Side-chain edits to a nanobody against an ASCH domain-containing protein

The target was an ASCH domain-containing protein from Actinomycetes: MWPRIGALRTLALGTPGELRATLNTLVLAGVKTATAGRLAEYAEEGEELEQVGERLVLVDDNDALAGVVEITGVEVVRFGDVPWEFARAEGEGDRSIEEWRAGHSAYWARLGTPVDDDTPIVCLRLRLVSGGEGGVASGDLGT

The starting nanobody, numbered sequentially along its chain, was: EVQLVESGGGVVQPGGSLRLSCVASRITFIGPIMAWYRQTPGNQRDWLATIVGEDITRYADSVKGRFTVSRDNAKNTVYLQMNSLRPEDTALYYCRDFIFDYWGQGTLVTVSS

Co-folded model of the target and the binder:
């Protein structure tokens, strides 16, 4: 199961280190408004899909709050059918759906969890609710 | 096999400037998330700068204001513009492609009088 902070599930983007820091920066800047995951990971972790309106705690490498996001869309789509509009919303610098697919295929292969065109992908849409400033205004989490 | 190739290193006096370049061999594009690192003997590679797409950038505090990362998609190239160079900037400089986890072999920058 993914960690919780208070009553909220956490969202850990990418792999630890500079990639996670970069992806978190994109969310905090409002540039990244979508993220993709393998549906199989949900079963492996014993987790249900996120729901529209659900809030998640975006975390850094120390499992500390970096921000709070709200889920605004949830779809399960075959990897080969992920639309360019979603890839653009990920805000990760891809210039075409072909670049997005090449990059995500390489990323998951490197993690030992390769995908093909038929692999179910959870396409989440999200928006930043609050940024993780130095510990003052982030107190609306349940604890 | 894909390799990243850095160039533009050399010897420069303190206060000088250099522009490093990074291209990928044998592929049609460099990935959307690229970074620069440097390494001195006996130490780990230090992160310096990251670029996402054409214009979203992050910098280490040690180089902020002096170094600028950029990319030219028409040339499939990532650059590191280094200004106001100091002797402590002497290092082997690497680029990294986060999508494919590729590293270059490095280009040497020496800042000395």
């Amino acid at each position: 199961m993914w960690p919780r902070i208070g009553a909220l599930r956490t969202l850990a983007l990418g792999t630890p280190g500079e990639l996670r820091a970069t992806l978190n920066t994109l969310v905090l800047a409002g540039v990244k408004t979508a993220t993709a995951g393998r549906l199989a990971e949900y079963a492996e972790e014993g987790e249900e899909l996120e729901q529209v309106g659900e809030r998640l705690v975006l975390v850094d490498d120390n499992d500390a709050l970096a921000g709070v996001v709200e889920i605004t869309g949830v779809e399960v789509v075959r990897f080969g059918d992920v639309p360019w509009e979603f890839a653009r919303a990920e805000g990760e610098g891809d210039r075409s759906i072909e670049e997005w697919r090449a990059g995500h295929s390489a990323y998951w292969a490197r993690l030992g969890t390769p995908v093909d065109d038929d692999t179910p992908i959870v396409c989440l849409r999200l928006r930043l609710v609050s940024g993780g400033e130095g510990g003052v205004a982030s107190g609306d989490l349940g604890t | 096999e894909v390799q990243l190739v850095e160039s533009g290193g050399g010897v420069v006096q303190p206060g000088g400037s250099l522009r490093l370049s990074c291209v990928a061999s044998r592929i049609t594009f460099i990935g959307p998330i690229m970074a620069w690192y440097r390494q001195t003997p006996g130490n780990q590679r230090d992160w310096l700068a990251t670029i996402v797409g054409e214009d979203i950038t992050r910098y280490a505090d040690s180089v902020k204001g002096r170094f600028t990362v950029s990319r030219d998609n028409a040339k499939n190239t990532v650059y590191l513009q280094m200004n106001s160079l100091r002797p402590e900037d002497t290092a082997l400089y690497y680029c990294r492609d986060f999508i494919f986890d590729y590293w270059g072999q490095g280009t040497l920058v020496t800042v000395s009088s």

All structures and binding outcomes described here were computed, and none was measured.

Round 1 changed the nanobody's threonine 50 to arginine and arginine 58 to tryptophan in CDR2, and phenylalanine 98 to leucine in CDR3. The combination was predicted to be severely damaging. The salt bridge to target Glu18 passed from position 58 to Arg50, while Trp58 lay against target Thr25 and Leu26. Leu98 lost contact with target Leu19 and Arg110. The starting sequence remained the working design.

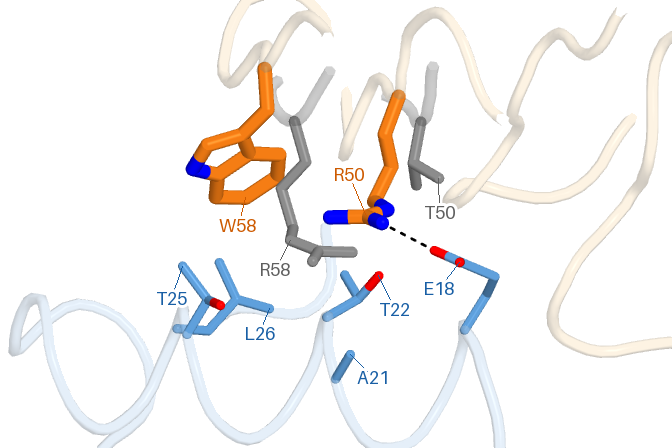
Arginine 58 to tryptophan and threonine 50 to arginine near target Glu18, Thr22 and Thr25, with old side chains gray, new ones orange and target residues blue. In every panel, a dashed line is a polar contact in that particular model; the discussion ignores those that don't recur across predictions.

Round 2 changed threonine 28 to isoleucine and proline 32 to serine in CDR1, and aspartate 101 to glutamate in CDR3. These edits were expected to enhance affinity and entered the working design. Proline had rested on target Gly93 and Asp94, whereas Ser32 hydrogen-bonded to the backbone of target Glu92, a plausible but unisolated source of the gain. Position 28 made no steady contact, and position 101 stayed against target Arg110.

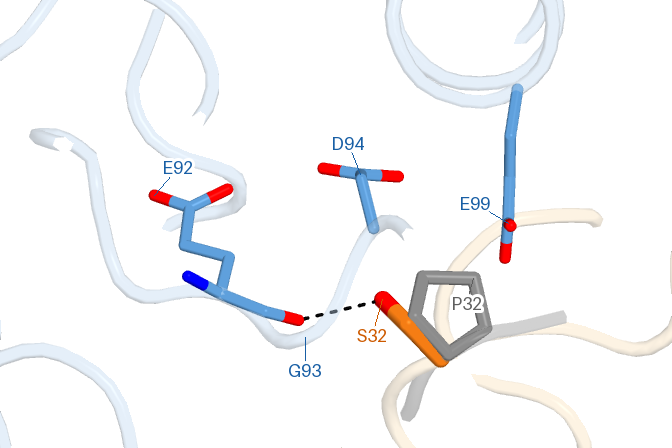
Proline 32 to serine near target Glu92, Gly93 and Asp94.

Round 3 combined phenylalanine 29 to isoleucine and isoleucine 33 to tryptophan in CDR1 with glutamate 101 to alanine. A large reduction in affinity was expected, and the complex could not be modelled reliably. Ile33 had only grazed target Leu19, Thr22, Leu23 and Glu92, but tryptophan may have been too bulky for that space.

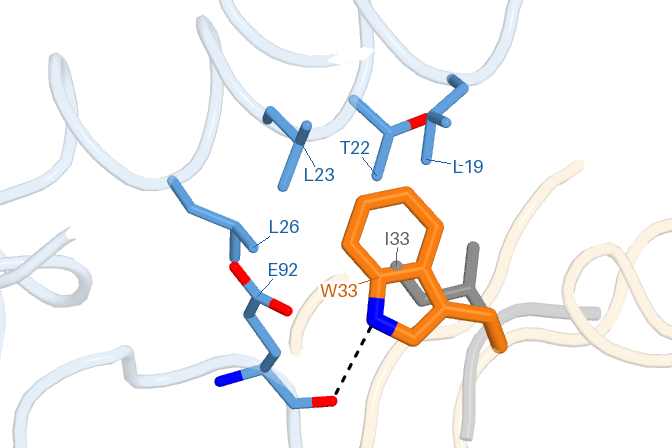
Isoleucine 33 to tryptophan near target Leu19, Thr22, Leu23 and Glu92.

In round 4, phenylalanine 29 to leucine, arginine 58 to histidine and phenylalanine 98 to tyrosine were together predicted to be highly damaging. Arg58 had run along target Ala21, Thr22 and Thr25 and paired with Glu18, but the shorter histidine scarcely reached Thr25. Binder Trp47 and Thr50 also lost their hydrogen bonds to that glutamate, while Leu29 and Tyr98 covered less than the phenylalanines had.

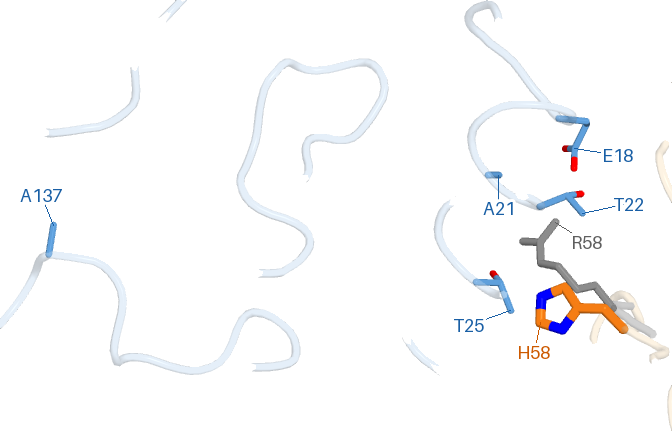
Arginine 58 to histidine near target Glu18, Thr22 and Thr25.

Round 5 tested arginine 58 to glycine alone, which was expected to reduce affinity. The position lost all steady contact, and binder Trp47 and Thr50 again stopped hydrogen-bonding to target Glu18. A new bond from binder Tyr37 to that glutamate did not compensate. Arg58 thus appeared both to supply a complementary charge and to steady its neighbours' interactions.

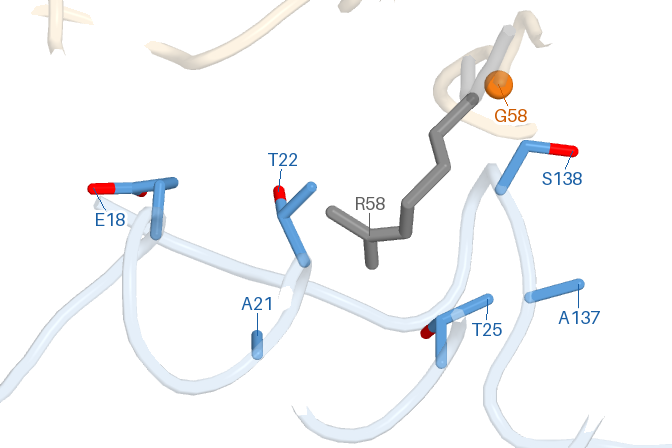
Arginine 58 to glycine near target Glu18, Ala21, Thr22 and Thr25.

Round 6 changed phenylalanine 29 to asparagine, serine 32 to asparagine and threonine 50 to asparagine, and was predicted to be very damaging. Asn32 kept the backbone bond to target Glu92 and added a bond to Asp94. However, Asn29 left the helical patch of target Glu98, Glu99 and Ala102, and Asn50 bonded to target Thr22 instead of Glu18. Those losses may have outweighed the new polar contacts.

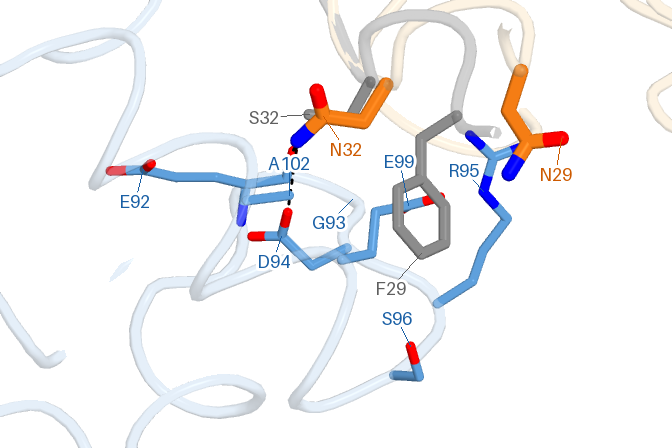
Serine 32 to asparagine and phenylalanine 29 to asparagine near target Glu92, Asp94 and Glu99.

In round 7, serine 32 to leucine, arginine 58 to valine and phenylalanine 98 to arginine were expected to reduce affinity sharply. No dependable binding mode emerged. Leucine lacked the hydroxyl of Ser32, and valine could not reproduce the salt bridge to target Glu18, so both substitutions were plausible contributors.

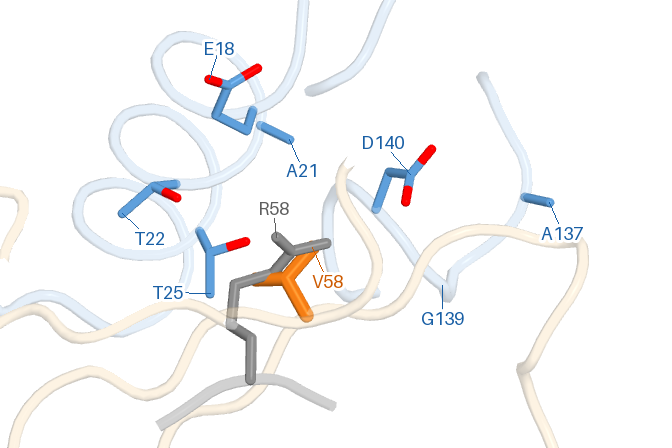
Arginine 58 to valine near target Glu18, Thr22 and Thr25.

Round 8 introduced isoleucine 30 to lysine in CDR1, glycine 53 to serine in CDR2 and isoleucine 99 to asparagine in CDR3. The set was predicted to be strongly damaging. Ile99 had lain against target Gly103, with a backbone bond to Arg110, whereas Asn99 bonded to the backbone of target Glu92. The nanobody shifted, and Phe29 left its helical patch. Neither Lys30 nor Ser53 found a steady partner.

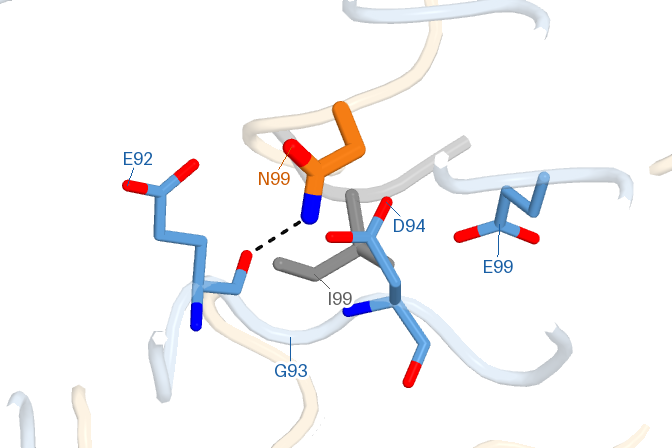
Isoleucine 99 to asparagine near target Glu92, Gly93 and Glu99, with the old binder laid onto the new pose.

Round 9 isolated phenylalanine 29 to leucine, which was predicted to be tolerated but was not adopted. Leucine stayed against target Glu99 and gave up Glu98 and Ala102. The aromatic ring therefore seemed dispensable, and this edit alone could not account for round 4.

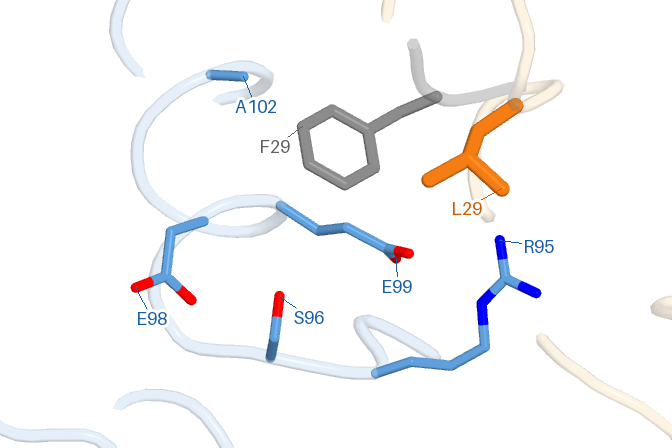
Phenylalanine 29 to leucine near target Glu98, Glu99 and Ala102.

Round 10 combined isoleucine 33 to valine, glycine 53 to serine and phenylalanine 100 to methionine in CDR3. Affinity was expected to fall steeply, and the variant could not be placed with confidence. Phe100 had covered target Ala102, Gly103 and Ala106, whose small residues may suit a flat ring better than a flexible chain. The other edits, at positions that had only brushed the target, could also have contributed.

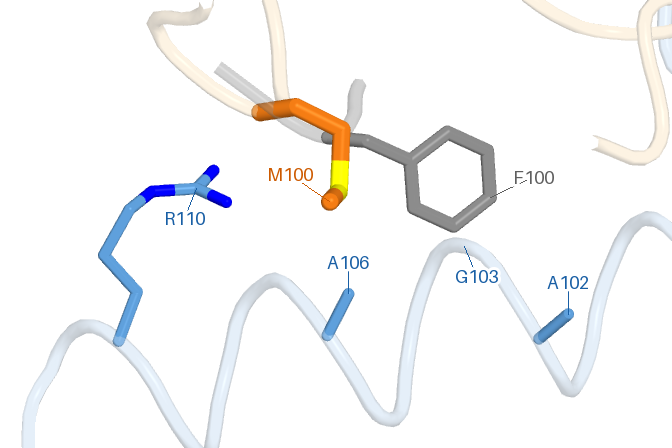
Phenylalanine 100 to methionine near target Ala102, Gly103 and Ala106, with the variant laid onto the earlier design's pose.

In round 11, phenylalanine 98 to leucine alone was predicted to be advantageous, and it joined the working design. Leucine kept contact with target Glu18 but not Leu19, while binder Ile33 settled against target Thr22. The smaller side chain may have allowed a closer fit, although the contacts did not fully explain the gain. The result pointed to the CDR2 edits as the likelier problem in round 1.

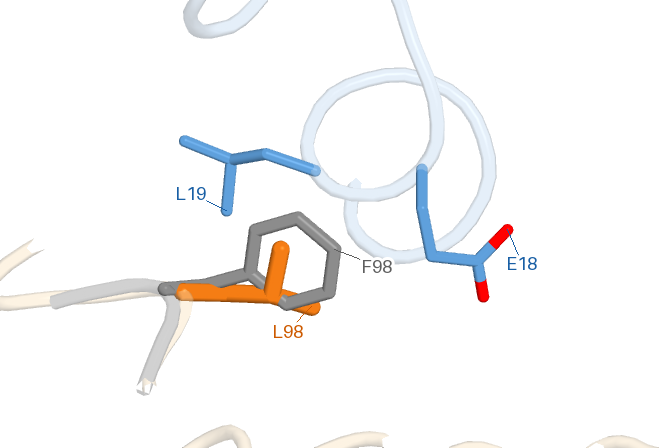
Phenylalanine 98 to leucine near target Glu18 and Leu19.

Round 12 altered CDR1 with phenylalanine 29 to histidine, serine 32 to tyrosine and isoleucine 33 to threonine. These were predicted to be severely damaging, and no reliable complex was obtained. Tyrosine may have crowded the target loop at Glu92 and Gly93, while the other edits made hydrophobic contact positions more polar.

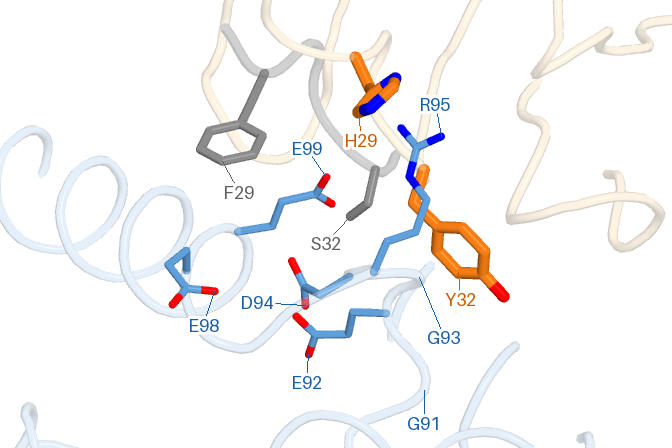
Serine 32 to tyrosine and phenylalanine 29 to histidine near target Glu92, Gly93 and Glu99.

Round 13 made the edits serine 32 to lysine, isoleucine 56 to tyrosine in CDR2 and leucine 98 to arginine, which were expected to reduce affinity. Lys32 formed salt bridges with target Glu92 and Asp94, as did Arg98 with target Glu18. Tyr56 extended beyond target Leu26 and Val31 to Thr25 and Ala29. Yet position 32 lost its hydrogen bond to the target backbone, and binder Phe29 moved from its helical patch to target Arg95. The added charge pairs may not have repaid those losses and the cost of shedding water.

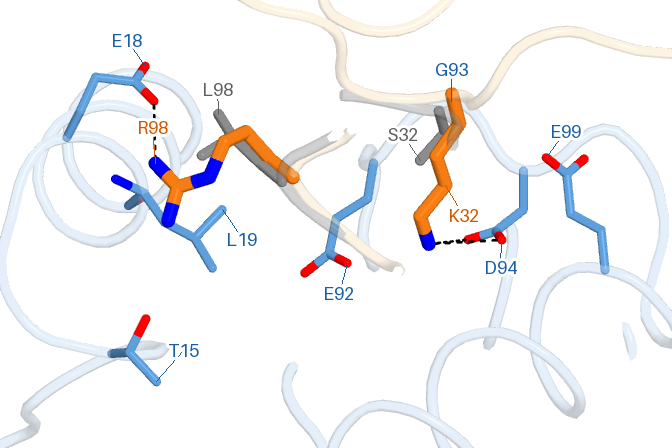
Serine 32 to lysine and leucine 98 to arginine near target Glu18, Glu92 and Asp94.

In round 14, phenylalanine 100 to tyrosine was predicted to be tolerated. The ring still covered target Ala102, Gly103 and Ala106, and a new hydrogen bond to the Gly103 backbone brought no clear benefit. The shared ring seemed to matter more than the hydroxyl, and the working design kept phenylalanine.

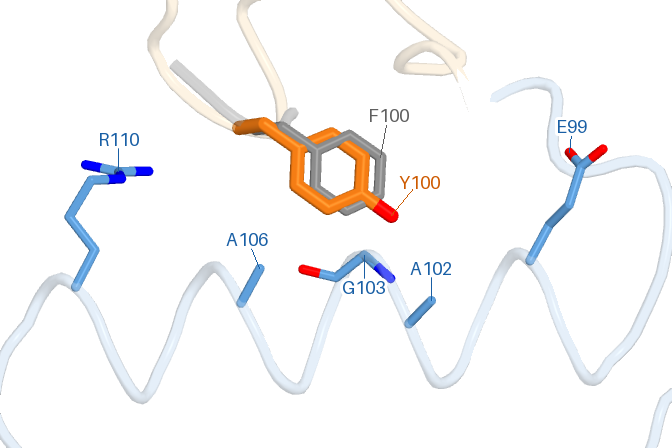
Phenylalanine 100 to tyrosine near target Ala102, Gly103 and Ala106.

Round 15 changed glycine 31 to phenylalanine in CDR1, serine 32 to glycine and glutamate 101 to aspartate. A marked reduction in affinity was expected. Phe31 reached target Glu99 and Ala102, apparently displacing binder Phe29 from target Glu98 and Glu99. Gly32 lost the hydrogen bond to target Glu92, while Asp101 stayed against target Arg110.

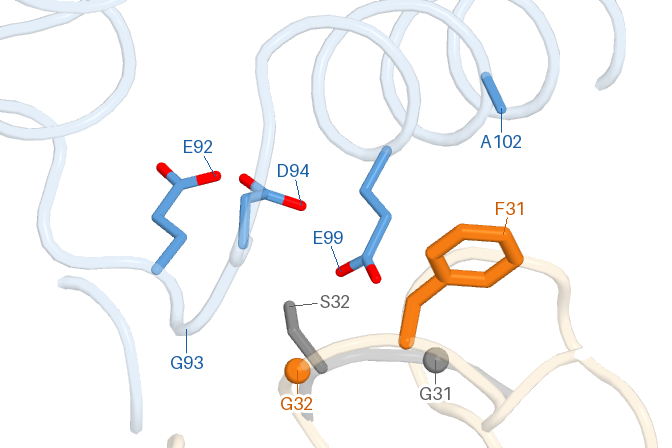
Serine 32 to glycine and glycine 31 to phenylalanine near target Glu92, Glu99 and Ala102.

In round 16, phenylalanine 29 to alanine, isoleucine 56 to valine and leucine 98 to valine were predicted to be damaging. Ala29 no longer reached the target helix, and Val56 kept target Leu26 but lost Val31. Val98 touched both target Glu18 and Leu19. Reduced hydrophobic packing at positions 29 and 56 was a plausible cause.

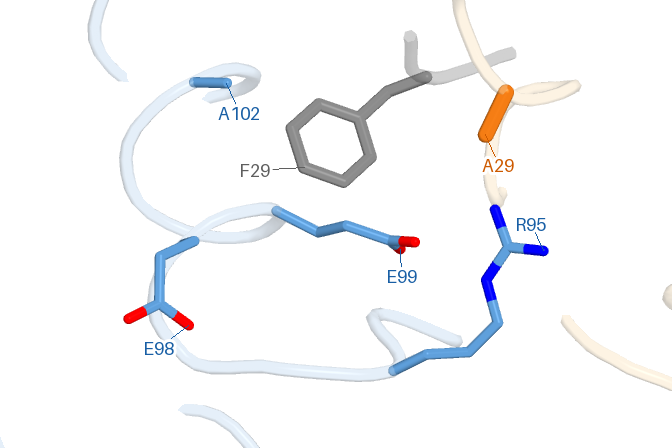
Phenylalanine 29 to alanine near target Glu98, Glu99 and Ala102.

Round 17 combined serine 32 to asparagine, threonine 50 to phenylalanine and isoleucine 99 to leucine. The set was expected to reduce affinity greatly, and its placement was unresolved. Phenylalanine could not supply the hydrogen bond from Thr50 to target Glu18 and may have crowded the site, though the other edits could not be excluded.

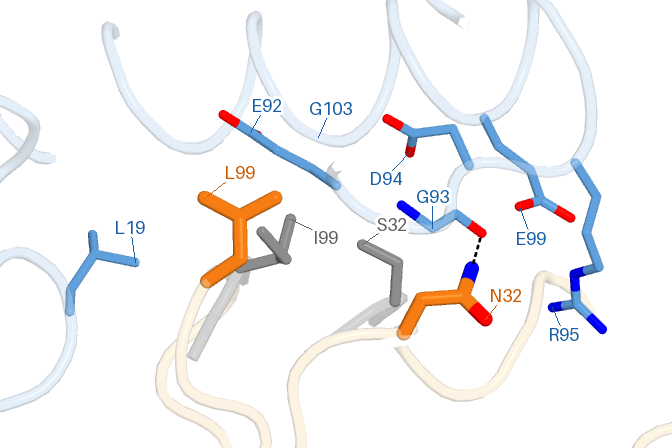
Serine 32 to asparagine and isoleucine 99 to leucine near target Leu19, Glu92 and Gly103.

The best design carried Ile28, Ser32 and Glu101 from round 2 and Leu98 from round 11. It had a confidently modelled interface and was predicted to bind far better than the start. Its sequence was: EVQLVESGGGVVQPGGSLRLSCVASRIIFIGSIMAWYRQTPGNQRDWLATIVGEDITRYADSVKGRFTVSRDNAKNTVYLQMNSLRPEDTALYYCRDLIFEYWGQGTLVTVSS

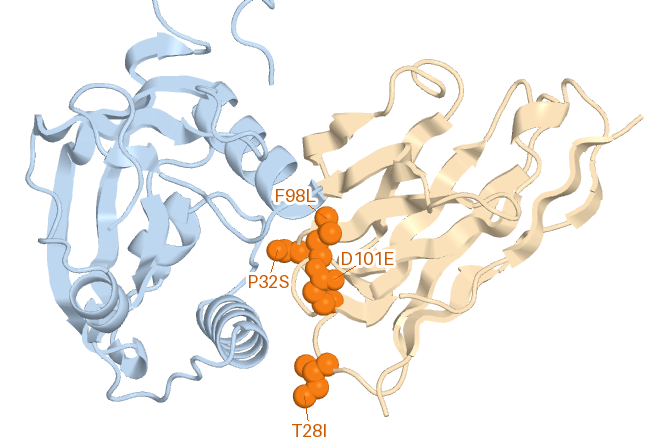
The final complex, with the target pale blue, the binder pale orange and side chains that differ from the start as orange spheres.

Overall, the predictions favored a binder that surrounded target Glu18 with a long, positive Arg58 and hydrogen bonds from Trp47 and Thr50, with leucine preferred over phenylalanine at position 98. A small polar Ser32 suited the target loop at Glu92 and Gly93. Elsewhere they favored hydrophobic packing: phenylalanine or leucine at position 29 against target Glu99, Ile33 against target Thr22, Ile56 on target Leu26 and Val31, and Ile99 with phenylalanine or tyrosine at position 100 along the target helix around Gly103. An acidic residue at position 101 stayed beside target Arg110.

The predictions argued most directly against removing Arg58. Replacing Thr50, adding bulk at positions 31 to 33, and placing small or polar residues at position 29 were also disfavored, though only in combination with other edits. Extra salt bridges and hydrogen bonds gave no predicted benefit when they came at the expense of these established contacts.